Interviewer: The target is a lipoyl-binding domain-containing protein from Eubacterium: MKVPILIDHRAAPVIKDENVCECKKEPVLMTYKKAVIYWQKEMGASVSRGELVAEGEIEKQSIAVTAPSDGILSEICVMDGQKAGVDMPLGYIESED

The starting design is a 63-residue minibinder: SDMAEIMRLQALIREAALRGDDEGFARYMRELREFMQRAGMSDYKNVMLQLVRFALAVRRARQ

In silico complex, binder last:
Amino acid sequence: MKVPILIDHRAAPVIKDENVCECKKEPVLMTYKKAVIYWQKEMGASVSRGELVAEGEIEKQSIAVTAPSDGILSEICVMDGQKAGVDMPLGYIESED
Amino acid sequence: SDMAEIMRLQALIREAALRGDDEGFARYMRELREFMQRAGMSDYKNVMLQLVRFALAVRRARQ
């Protein structure tokens, strides 16, 4: 089954420093915003549901993009360094289901 | 020839899937994609999708 990889409207931040303040732990609101995409998996890679597959850079914050299902990353729609918002799939997973 | 290299890479990919070599599968998939892109072949997405589906079918058969 083909499952789209999407940016969540309330995107989880990528926490890179364990001593960050509470305001940086809040979800990033992505409504009407775009992030620059950096893939952490390549086409053909095996992925698990909830696994980080891409990071998005927006307004000096990083957001996590996670796999919606177990499977294999079968298509990339948005290339590294390109911008994407909640209105488009970043790629697709061919689900094990 | 181009077709011979495509068939060789496809065989390597199927063998990686059959042995459960996820890293090898992804590596050879990248090689196939890059080769087909350099050769100007527009059909690589369909070829790659079929190989992904083969790998998932192998996983299902082993459960």

Where do they meet?

Designer: Binder helices 2 and 3 lie against target strands and loops, spanning E42 to S46, G71 to E75 and E94 to E96. The site mixes the target's hydrophobic M43 and I72 with several glutamates. All structures and outcomes here are computed predictions, not measurements.

Interviewer: Each candidate edits the parent sequence, meaning the best binder so far. What does M48Y+L49A do in helix 3?

Designer: M48 rests on target M43, while L49 grazes target S74 and E94. The pair is predicted to weaken binding greatly. No reliable pose emerges, so I cannot separate the added tyrosine from the lost leucine.

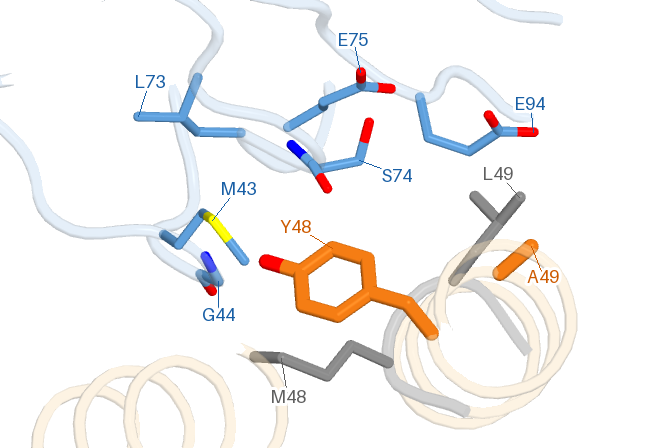
M48Y+L49A near target M43, S74 and E94, with old side chains gray, new ones orange and target residues blue. Throughout, dashed lines are the polar contacts of just the one model drawn; the description keeps to bonds found in a majority of the models.

Interviewer: And R53K, also in helix 3?

Designer: R53 lies against target E94 and forms a salt bridge with it. Predicted affinity is essentially unchanged, and the parent sequence stays. Lysine only brushes that glutamate, suggesting the bridge contributes little.

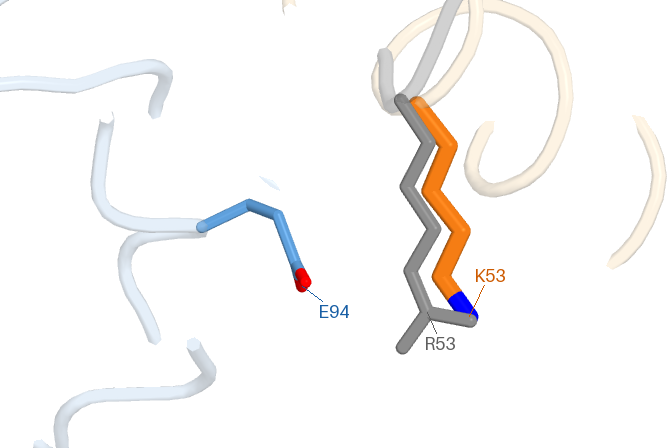
R53K beside target E94.

Interviewer: What about F25H+A26L+M48Q+L56I?

Designer: In helix 2, F25 contacts target G44 and I72, and A26 skims target E42 through A45. M48 meets target M43, and L56 meets target I72, E94 and E96. This candidate is predicted to impair binding severely. Its placement is uncertain, possibly because two hydrophobic contacts turn polar.

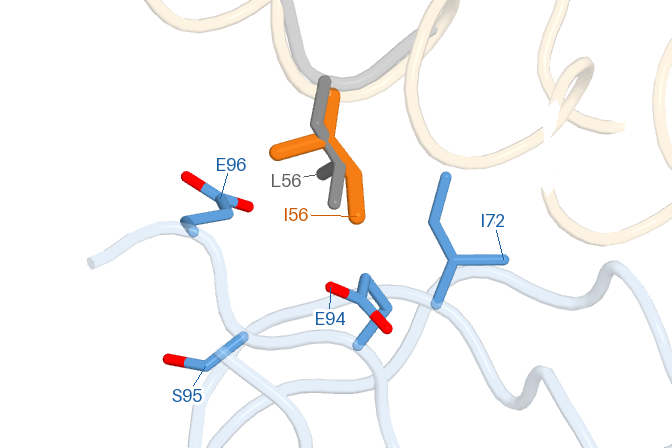
L56I, laid onto the parent's pose, near target I72, E94 and E96.

Interviewer: What happens with M48F alone, at the contact with target M43?

Designer: It is predicted to strengthen binding and enters the parent sequence. Phenylalanine touches the same methionine, and its rigid ring probably offers a broader surface to that flexible, sulfur-containing side chain.

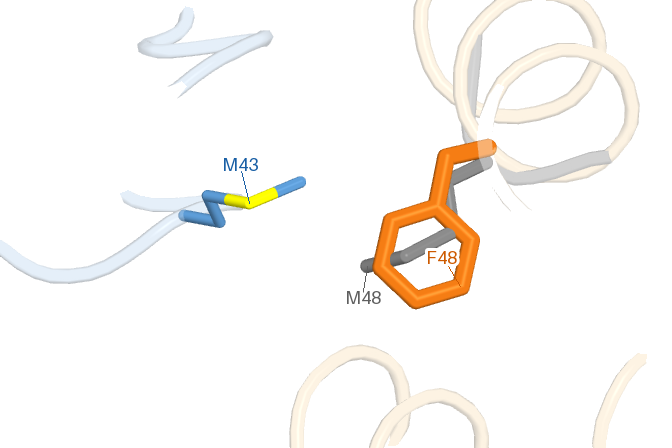
M48F beside target M43.

Interviewer: How does D22Y+F25I fare in helix 2?

Designer: D22 sits against target S46, and F25 against target G44 and I72. Predicted affinity is much lower, with no dependable pose. Tyrosine may crowd the serine, or branched isoleucine may substitute poorly for a flat ring.

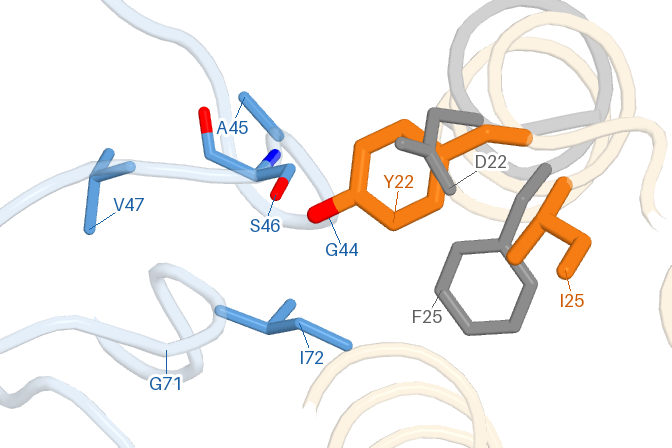
D22Y+F25I, laid onto the parent's pose, near target G44, S46 and I72.

Interviewer: And A26R+M41P+F48M+A55K?

Designer: A26 skims target E42 through A45, loop residue M41 has no stable contact, F48 meets target M43, and A55 grazes target I72. The set is expected to reduce affinity sharply. R26 bridges to target E42 and K55 leans on target I72, but F25 and R59 lose that isoleucine, and D22 loses target S46. Lysine may displace useful packing, and giving up F48 probably costs too.

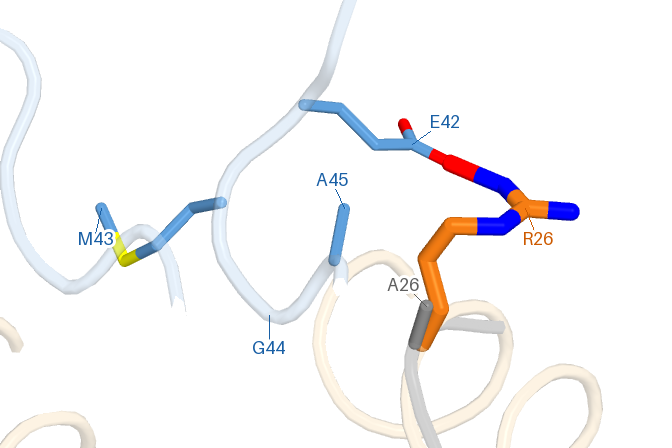
A26R near target E42, G44 and A45.

Interviewer: What does R59L do?

Designer: From helix 3, R59 hydrogen-bonds to target S46, lies on target I72 and forms a salt bridge with target E96. The edit is predicted to weaken binding greatly, leaving no convincing pose. Leucine can make neither polar interaction, so arginine's reach and charge likely matter.

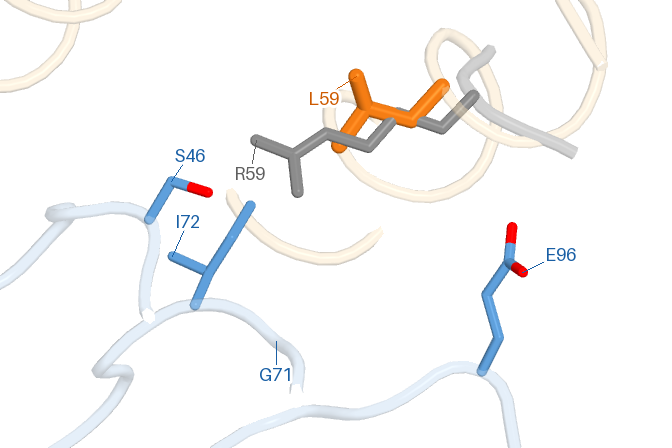
R59L near target S46, I72 and E96.

Interviewer: How about D22T+L49N?

Designer: D22 contacts target S46, and L49 brushes target E94. Predicted affinity is lower. Threonine keeps the serine contact, but N49 has no lasting partner, and R53 loses its packing and bridge to target E94. L49 may help organize that patch, though neither edit is isolated.

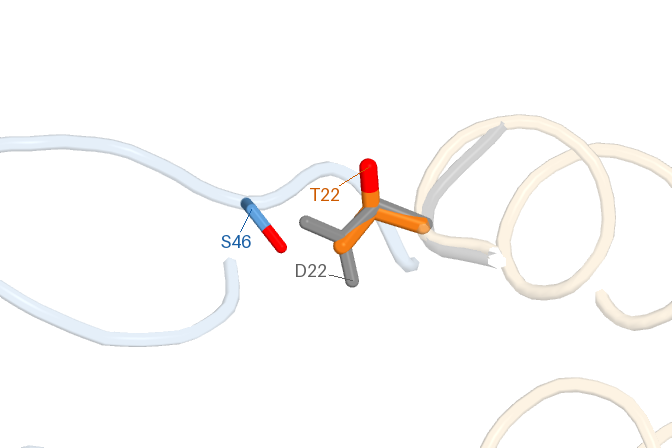
D22T beside target S46.

Interviewer: What comes of R14I+D43P+F48Q+V52I?

Designer: R14 and D43 make no stable target contact. F48 meets target M43, and V52 meets target I72 and E94. This is predicted to impair binding severely, and no clear pose forms. Losing the ring or putting proline in helix 3 could be responsible.

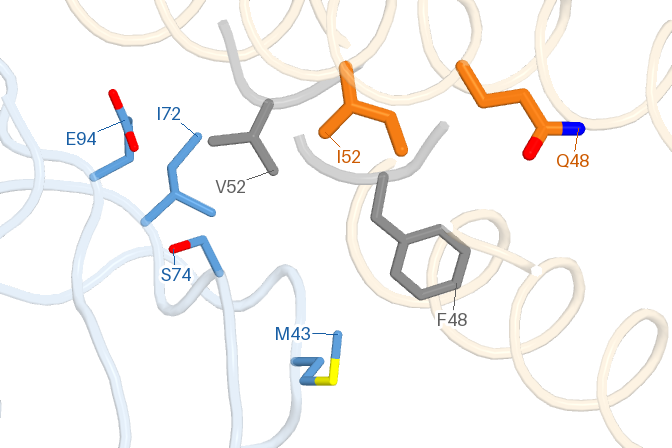
F48Q+V52I, laid onto the parent's pose, near target M43, I72 and E94.

Interviewer: And F25Q+R33I, both in helix 2?

Designer: F25 covers target G44 and I72, while R33 just reaches target M43. Predicted affinity is far lower, without a trustworthy pose. Glycine leaves backbone accessible to a flat ring, and polar glutamine may cover it poorly, although R33I could contribute.

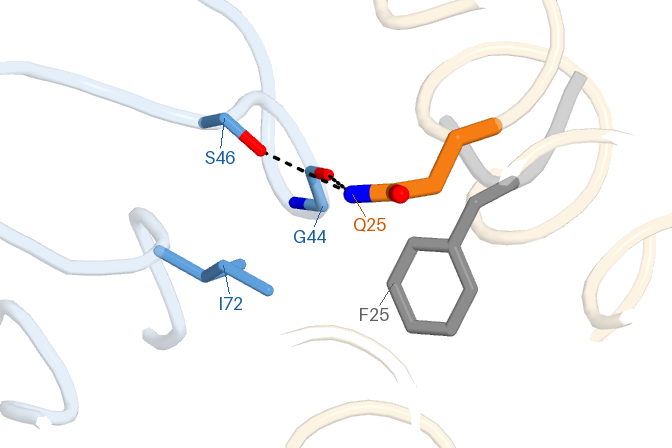
F25Q near target G44, S46 and I72.

Interviewer: What about A26V+R53K?

Designer: A26 lightly touches target E42 through A45, and R53 bridges to target E94. The pair is expected to enhance affinity, and both edits join the parent sequence. V26 settles against target E42, G44 and A45, K53 touches target E94 without a bridge, and R33 gains a bridge to target E42. D22 loses target S46, and F25 loses target I72. Since R53K alone looks neutral in the starting design, valine's fuller packing is the likelier cause.

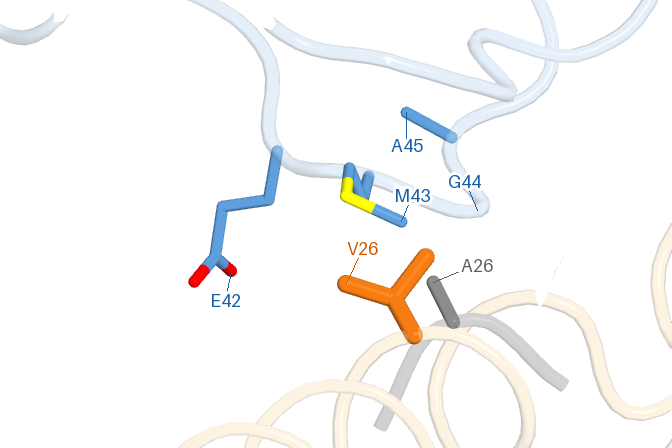
A26V near target E42, G44 and A45.

Interviewer: How does V26R+K45P compare?

Designer: V26 contacts target E42, G44 and A45, and K45 in helix 3 now forms a salt bridge with target E75. The pair is predicted to weaken binding. R26 keeps those contacts and bridges to target E42, and F25 regains target I72, but P45 has no partner. The lost lysine bridge or proline's effect on the helix may outweigh the gains.

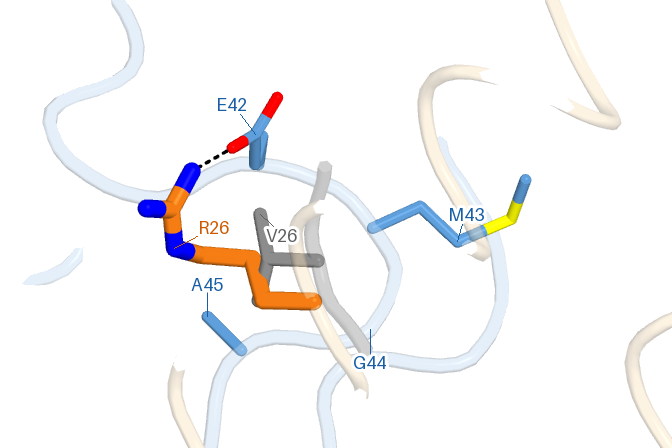
V26R beside target E42, G44 and A45.

Interviewer: And V26R+R33W+F48Y+L49A?

Designer: V26 sits on that same patch, R33 bridges to target E42, F48 meets target M43, and L49 grazes target S74 and E94. Predicted affinity is much lower, with placement unresolved. Y48 and A49 also occur together in the first candidate, which makes them suspects.

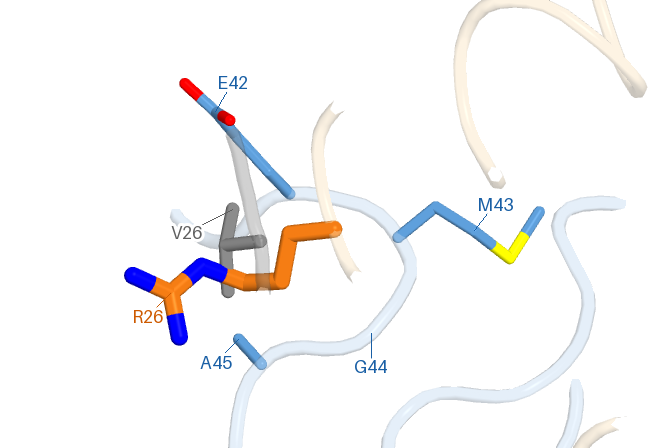
V26R with target E42 through A45.

Interviewer: What does D2E+R14I+M29S+V47I do?

Designer: M29 in helix 2 brushes target M43 and G44. D2 and R14 in helix 1 and V47 in helix 3 have no lasting target contact. The set is predicted to improve binding and becomes the parent sequence. None of the new residues steadily touches the target, yet F48 gains target G44 and S74, while R33 loses its bridge. Smaller S29 might let the ring settle closer, but the contacts do not identify the responsible edit.

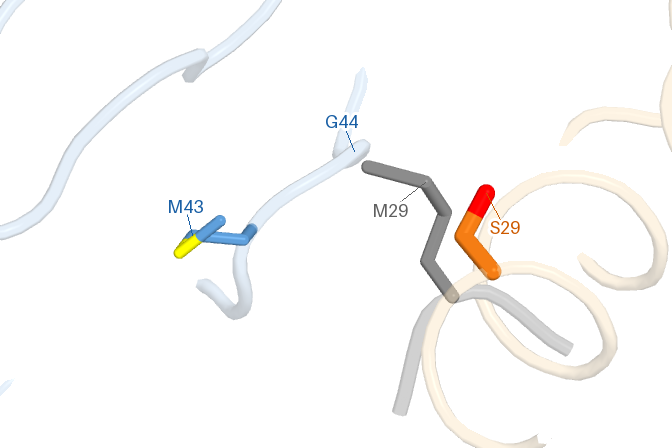
M29S near target M43 and G44.

Interviewer: How about F48Q+L56F+R59M+R60E?

Designer: F48 covers target M43, G44 and S74, and L56 covers target I72, E94 and E96. R59 engages target S46, I72 and E96, and R60 hydrogen-bonds to that glutamate's backbone. This is expected to reduce affinity greatly, and no credible pose remains. Removing two positive charges and adding a negative one probably suits this acidic patch badly.

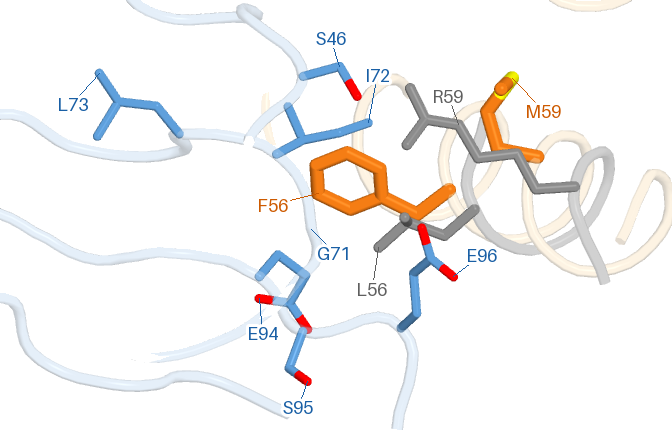
L56F+R59M, laid onto the parent's pose, near target S46, I72, E94 and E96.

Interviewer: And F25L+K45E?

Designer: F25 rests on target G44, and K45 pairs with target E75. Predicted affinity is far lower. There is no reliable pose, but repulsion between glutamates and loss of the ring are both plausible causes.

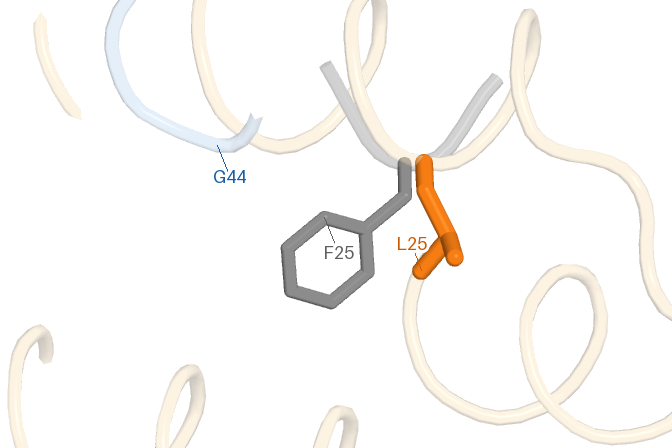
F25L, laid onto the parent's pose, beside target G44.

Interviewer: What happens with R33V+K45H+L56Y+R60K?

Designer: R33 now lacks a stable partner, K45 bridges to target E75, L56 covers target I72, E94 and E96, and R60 bonds to target E96's backbone. The set is predicted to impair binding severely, leaving the pose uncertain. Mostly neutral histidine may forfeit the bridge, and tyrosine may be too bulky.

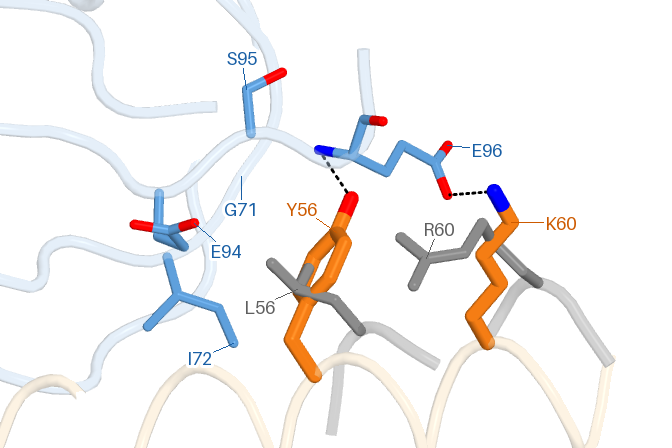
L56Y+R60K near target I72, E94 and E96.

Interviewer: And F48L+L49F+R60Y+Q63M?

Designer: F48 contacts target M43, G44 and S74, and L49 grazes target E94. R60 bonds to the backbone of target E96, which the binder's terminal Q63 brushes. This is predicted to weaken binding greatly, with no dependable pose. Moving the ring from position 48 to 49 may spoil the packing, though the other edits could matter.

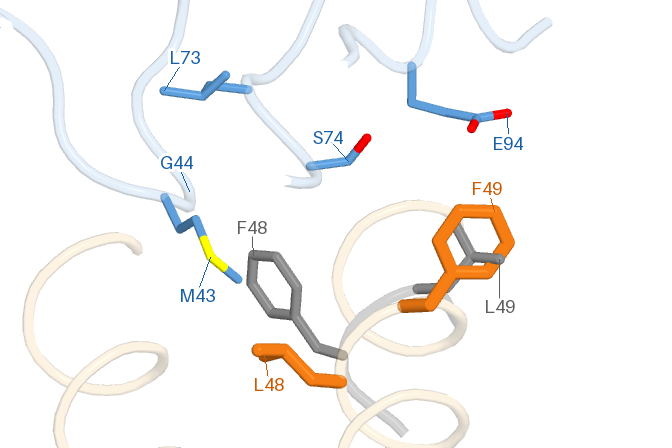
F48L+L49F, laid onto the parent's pose, near target M43, G44, S74 and E94.

Interviewer: Which design is best overall?

Designer: The one carrying D2E+R14I+A26V+M29S+V47I+M48F+R53K. Its predicted affinity is much higher than the starting design's, and its interface is modelled with confidence.

Its sequence is: SEMAEIMRLQALIIEAALRGDDEGFVRYSRELREFMQRAGMSDYKNIFLQLVKFALAVRRARQ

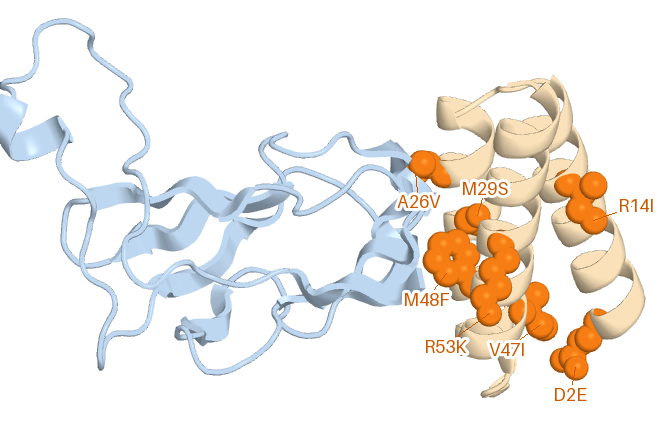
The final complex, with the target pale blue, the binder pale orange and side chains that differ from the start as orange spheres.

Interviewer: What does this target want from a binder?

Designer: The predictions favor hydrophobic packing bordered by positive side chains. Single edits give the clearest evidence: phenylalanine at binder position 48 against target M43, and arginine at 59 reaching target S46, I72 and E96.

Contacts and combined edits also support an aromatic F25 over target G44, a compact V26 beside it, and aliphatic V52 and L56 on target I72. Around them, R30 pairs with target E42, K45 pairs with target E75, and R60 bonds to target E96's backbone. Position 53 accepts lysine or arginine.

The predictions disfavor leucine at 59. More tentatively, because these edits come in groups, they argue against replacing F25, polar groups at 48, aromatic bulk at 56, proline in helix 3, and acidic residues facing the target's glutamates.